# Side-chain swaps in a minibinder against Solanum Rcd1

A leucine on one of the target's helices sits at the heart of this site, where neighbouring helices of the starting binder lean against it. The target is the Solanum cell differentiation protein Rcd1, possibly a single domain of it, and the binder has 91 residues. Every structure and binding outcome here is computed, and none is measured.

Target: MLLLEVTSVYRKFSPSMLSMREATRVCCALALFQVLANNPETRRGLIKAKIPCYFYPFLKPCEDHDEPLEHVRITTLGVLGDLTKFDDPYGSQALHLFLESEVVPLCLKCMDACDEMSRKLATLIVMKILTQESGLTYCCATPERFFAIVQVLR

Starting binder: MRKLSSEDEDELRDELSSMGIPDSVIDKIISILNSSLSPEEKFKKLMEVLEEDDDDDDDADFFFFAVIAFYAKKAGENNPELALAILKLLV

Folding the sequences together gives this model.
Amino acid sequence: MLLLEVTSVYRKFSPSMLSMREATRVCCALALFQVLANNPETRRGLIKAKIPCYFYPFLKPCEDHDEPLEHVRITTLGVLGDLTKFDDPYGSQALHLFLESEVVPLCLKCMDACDEMSRKLATLIVMKILTQESGLTYCCATPERFFAIVQVLR
Amino acid sequence: MRKLSSEDEDELRDELSSMGIPDSVIDKIISILNSSLSPEEKFKKLMEVLEEDDDDDDDADFFFFAVIAFYAKKAGENNPELALAILKLLV
């Protein structure tokens, strides 16, 4: 049910045809995912089921001020940020999921080309990943990754 | 969870009213949220109230999620009982 609410708007993100009412519906569903992300047991369940992978279409940079899209992106980054609690007993599963997925490249794009709030939230996610040894190793594994990170961090 | 402040109640009423929910339904919603019931029991009663006169099940679900999201925001971060109740509704 909740996942259906998220997936129902995928076609409207490219092109951006999302109404404010539709954005509010999706953000309400994302707010409930954020509650689940803030509780250790339900956070573990979200990671094991790879639920964050359903949120990645919402992270695309927007070219202009598109308030419905910005609201969904900001809320999505908030949920992902709450999943970066890598210090809990199952934190290594969350980090592994993030490093194998598109999270880092998408956050770097948000840091480079999005609104101020999205840039701040994406930066926090990348910084939390970089404080982990395997996260740092991933980011330094190629000159392309290293250069991309340095460019967006200034 | 403790009762909503009068400021929280005003905020919820404004938001639900903007969605087109009648004041009589909003009063019932606030009463349920302020009750001593468990989060799970509150969610059952909220869904019953919202389905009562709804011609479109999608609208009832949206209103329900909006109310729960508001309530969870006011309950704070560390509420395992609320999180488990939300999980039961969505899994």

Each mutant carries swaps in the binder and is compared with the running best, initially the starting binder.

## Phe65Tyr + Ile68Val + Ala83Glu + Ile86Met

Does this set improve predicted complementarity with the target? No, modelled binding worsens. Binder Phe65, Ile68 and Ile86 all rest on that central leucine, the target's Leu32, while Ala83 meets target Asn39. The mutant cannot be placed reliably. Reshaping so much of the hydrophobic face may be responsible, but no single swap can be blamed.

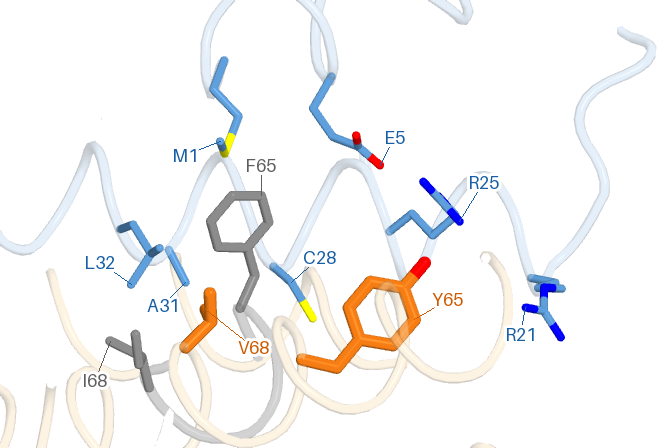
Phe65Tyr and Ile68Val overlaid on the earlier pose near target Met1, Cys28 and Leu32, with old side chains gray, new ones orange and target residues blue. In every panel, a dashed line is a polar contact in that particular model; the text goes by what most predictions agree on, which may be fewer bonds.

## Leu87Val

Is Leu87Val predicted to bind more strongly? No, it appears to bind more weakly. Binder Leu87, on helix 5, nestles against target Leu36 and Thr42. With valine the binding mode becomes uncertain, perhaps because the shorter side chain cannot reach them.

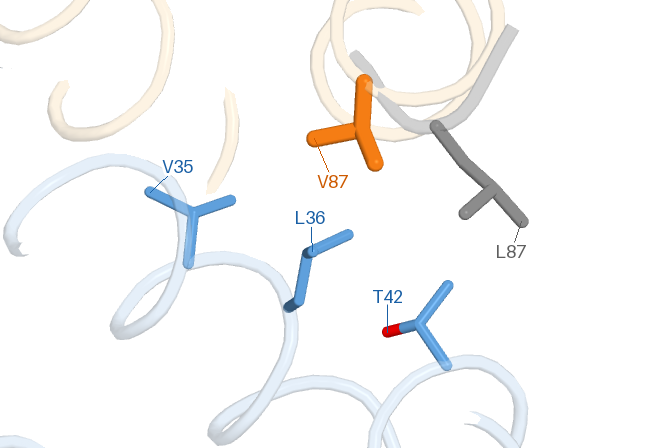
Leu87Val with target Val35, Leu36 and Thr42.

## Glu77Gly

Is Glu77Gly expected to enhance or reduce affinity? It is expected to reduce it. Binder Glu77 lies in a loop without lasting target contact, so contacts do not explain why the mutant has no dependable placement. Glycine might loosen the loop.

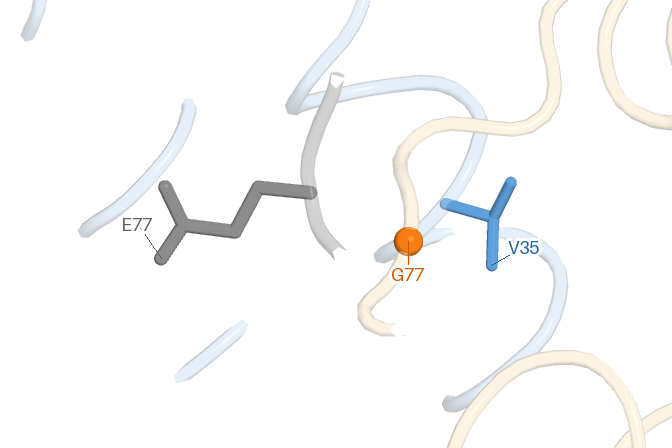
Glu77Gly with target Val35.

## Pro80Glu

Does Pro80Glu improve the modelled fit? No, predicted binding worsens. Binder Pro80 only grazes target Asn39, yet the mutant's position is unresolved. Proline's rigid ring may help set up the start of helix 5.

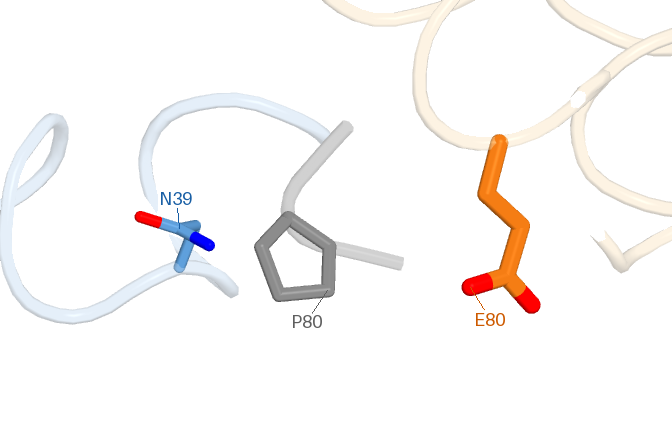
Pro80Glu overlaid on the earlier pose beside target Asn39.

## Phe65His + Ala66Thr + Ala72Ser + Glu77Ile

Is this mutant predicted to bind more strongly? No, it appears weaker. Binder Phe65 covers target Met1 and Leu32, Ala66 and Ala72 brush target Cys28 and Val35, and Glu77 has no stable partner. No trustworthy complex emerges. Polar groups may suit this oily surface poorly, though the swaps cannot be separated.

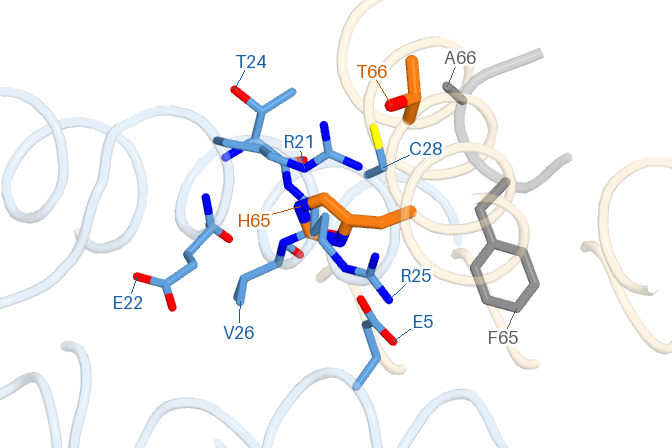
Phe65His and Ala66Thr overlaid on the earlier pose near target Glu5, Arg25 and Cys28.

## Leu87Ile

Is Leu87Ile expected to raise or lower affinity? It is expected to lower it. The mutant gives no clear arrangement to replace leucine's contacts with target Leu36 and Thr42. Isoleucine matches leucine in size but, like valine, branches next to the backbone, so shape probably matters here.

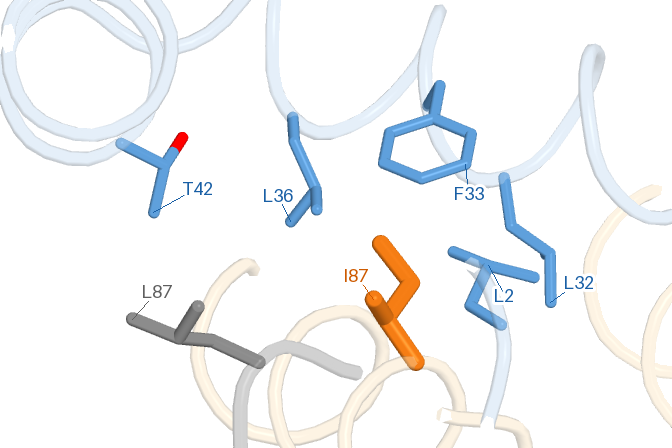
Leu87Ile overlaid on the earlier pose near target Leu32, Leu36 and Thr42.

## Ala83Gln

Does Ala83Gln improve predicted complementarity? No, modelled binding worsens. Binder Ala83 tucks against target Asn39, and with glutamine the placement is doubtful. There may be little room, which would also fit the earlier mutant carrying glutamate here.

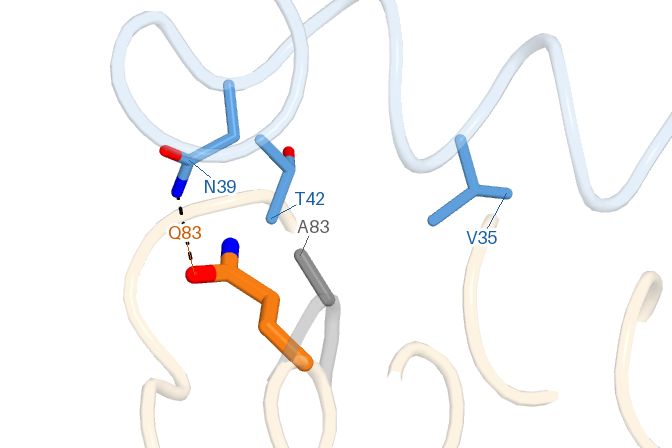
Ala83Gln with target Val35, Asn39 and Thr42.

## Leu90Val

Is Leu90Val predicted to bind more strongly? Yes, it appears to. Binder Leu90 only skims target Met1 and Leu2, whereas Val90 lies against target Leu3 and Phe33 and forms a backbone hydrogen bond with Leu3. Binder Leu89 gains a backbone bond to target Met1, and binder Asp59 a salt bridge to target Arg25. The compact valine may let the backbones approach. This mutant becomes the running best.

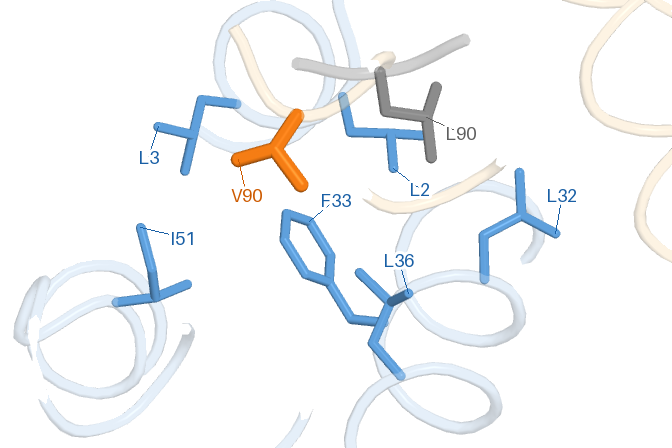
Leu90Val with target Leu2, Leu3 and Phe33.

## Phe65Tyr

Is Phe65Tyr expected to enhance or reduce affinity? It is expected to reduce it. Either ring contacts target Met1, Leu2, Glu5 and Leu32, and tyrosine adds hydrogen bonding to the backbone of Met1 and Leu2. The contacts therefore do not explain the decline: an added hydrogen bond need not be a net gain.

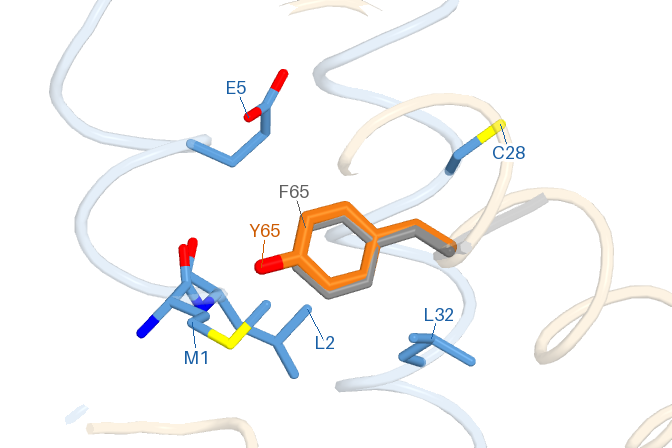
Phe65Tyr with target Met1, Leu2, Glu5 and Leu32.

## Phe62Glu

Does Phe62Glu improve the modelled fit? No, predicted binding worsens sharply. Binder Phe62, on helix 4, spreads across target Thr24, Arg25 and Cys28. Glutamate could in principle pair with the arginine, but no credible complex forms. The broad ring probably matters more than an opposite charge.

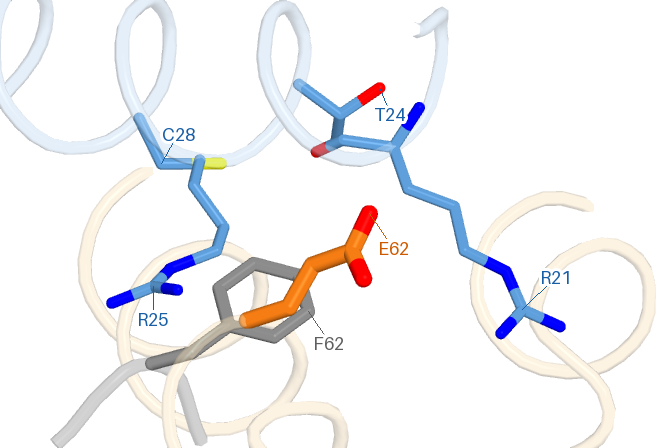
Phe62Glu with target Arg21, Thr24, Arg25 and Cys28.

## Met19Leu + Met47Arg + Glu52Asp + Phe65Tyr

Is this combination predicted to bind more strongly? Yes, it appears to, and it becomes the running best. Binder Leu19 newly grazes target Arg21, position 47 still brushes target Met1, and position 52 stays clear. Tyr65 keeps phenylalanine's partners, without the hydrogen bonds seen before.

Elsewhere, binder Phe62 gains contact with target Arg21 and binder Val90 a backbone bond to target Leu2, while binder Asp61 nears the like-charged target Glu5. Binder Asp59 loses its bridge to target Arg25, and binder Phe64 and Val91 lose packing and a backbone bond, respectively, with target Met1. No swap earns the credit alone, and tyrosine's effect seems to depend on its company.

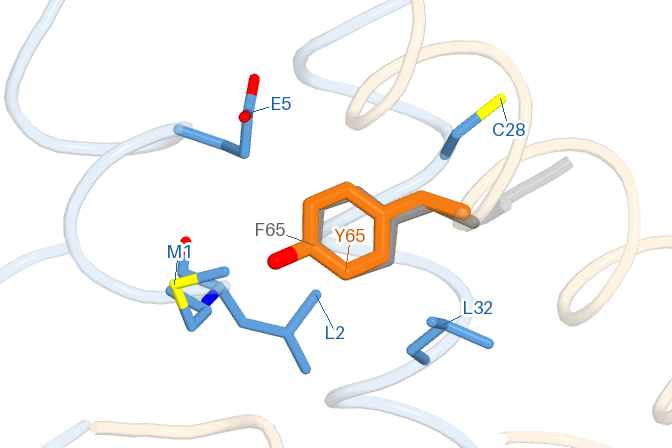
Phe65Tyr in the combined mutant, with target Met1, Leu2, Glu5 and Leu32.

## Val91Leu

Is Val91Leu expected to raise or lower affinity? It is expected to lower it greatly. The binder's terminal Val91 makes only glancing contact with target Met1, too little to explain why the mutant lacks a settled position. Leucine might disturb the backbone pairing nearby.

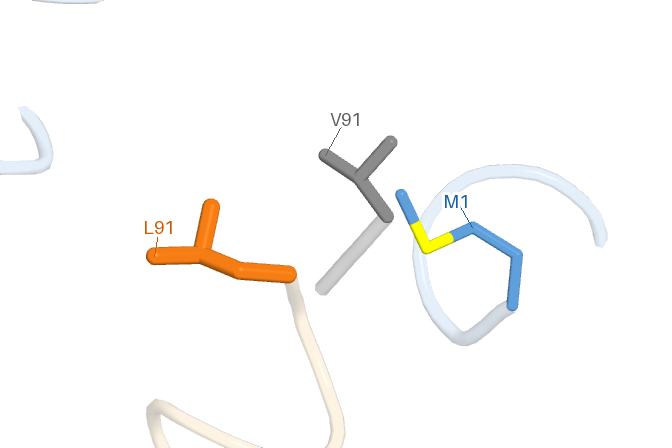
Val91Leu with target Met1.

## Ile68Leu

Does Ile68Leu improve predicted complementarity? Yes, modelled binding improves. Both side chains rest on target Leu32, and binder Ala69 now settles against target Cys28. Leucine branches farther from the backbone and favors helices, which may seat helix 4 more snugly. This mutant is the new running best.

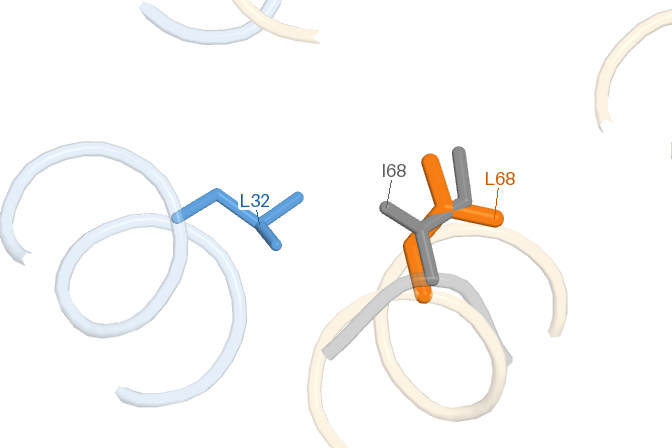
Ile68Leu with target Leu32.

## Asp59Ala + Phe62Leu + Leu87Ala + Leu89Ile

Is this mutant predicted to bind more strongly? No, it appears far weaker, with no reliable placement. In the running best, Asp59 bridges to target Arg21, Phe62 covers target Arg21, Thr24 and Arg25, Leu87 meets target Leu36 and Thr42, and Leu89 lies against target Leu2 with a backbone bond. Losing charge and hydrophobic bulk together probably hurts, though each swap's share is unknown.

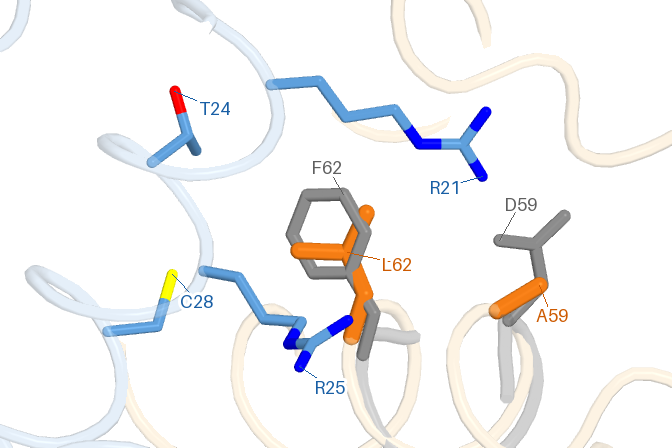
Phe62Leu and Asp59Ala with target Arg21, Thr24, Arg25 and Cys28.

## Phe63Tyr

Is Phe63Tyr expected to enhance or reduce affinity? It is expected to do neither appreciably. Either ring just skims target Arg21, so the hydroxyl seems to have little to do. The running best keeps Phe63.

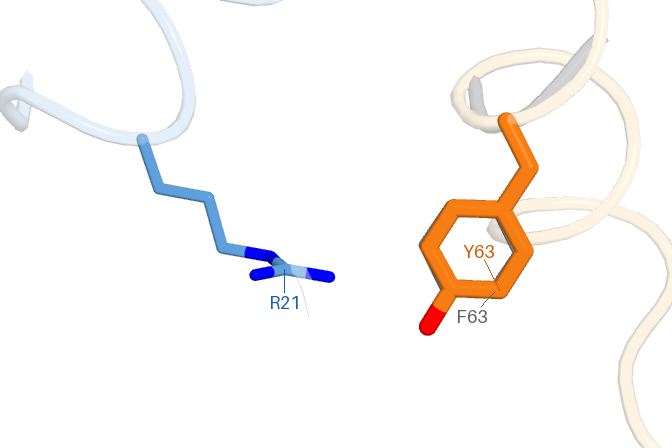
Phe63Tyr with target Arg21.

## What the predictions favor

The best design carries Met19Leu + Met47Arg + Glu52Asp + Phe65Tyr + Ile68Leu + Leu90Val. It has a confidently modelled interface and is predicted to bind far better than the start.

Final binder: MRKLSSEDEDELRDELSSLGIPDSVIDKIISILNSSLSPEEKFKKLREVLEDDDDDDDDADFFFYAVLAFYAKKAGENNPELALAILKLVV

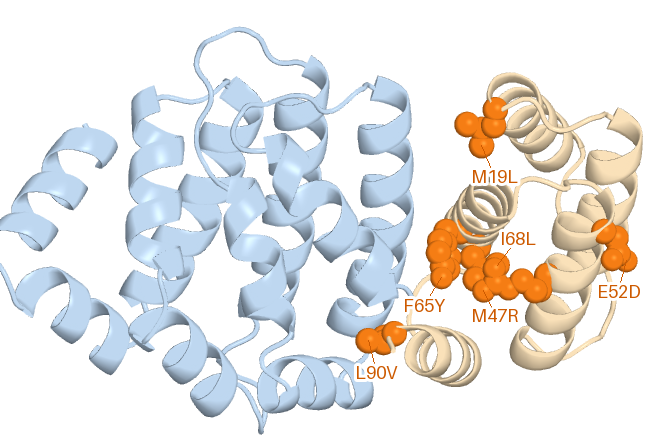
The final complex, with the target pale blue, the binder pale orange and side chains that differ from the start as orange spheres.

On binder helix 4, the predictions favor acidic Asp58 and Asp59 opposite target Arg25 and Arg21, with Phe62 lying over those arginines and Thr24. An aromatic ring at 65 meets target Leu2 and Glu5, though tyrosine is favored only alongside other swaps. Leu68 suits target Leu32, and small Ala69 fits against target Cys28.

On helix 5, they favor small Ala83 beside target Asn39, hydrophobic Ile86 across target Leu32, Val35 and Leu36, and leucine at 87 against target Leu36 and Thr42. Leu89 and compact Val90 pair with the backbone at the target's N-terminus, and Val90 also meets target Phe33.

The swaps to avoid are glutamate at 62, long polar side chains at 83, and valine or isoleucine at 87. Glu77, Pro80 and Val91 are also best kept, despite making little or no contact.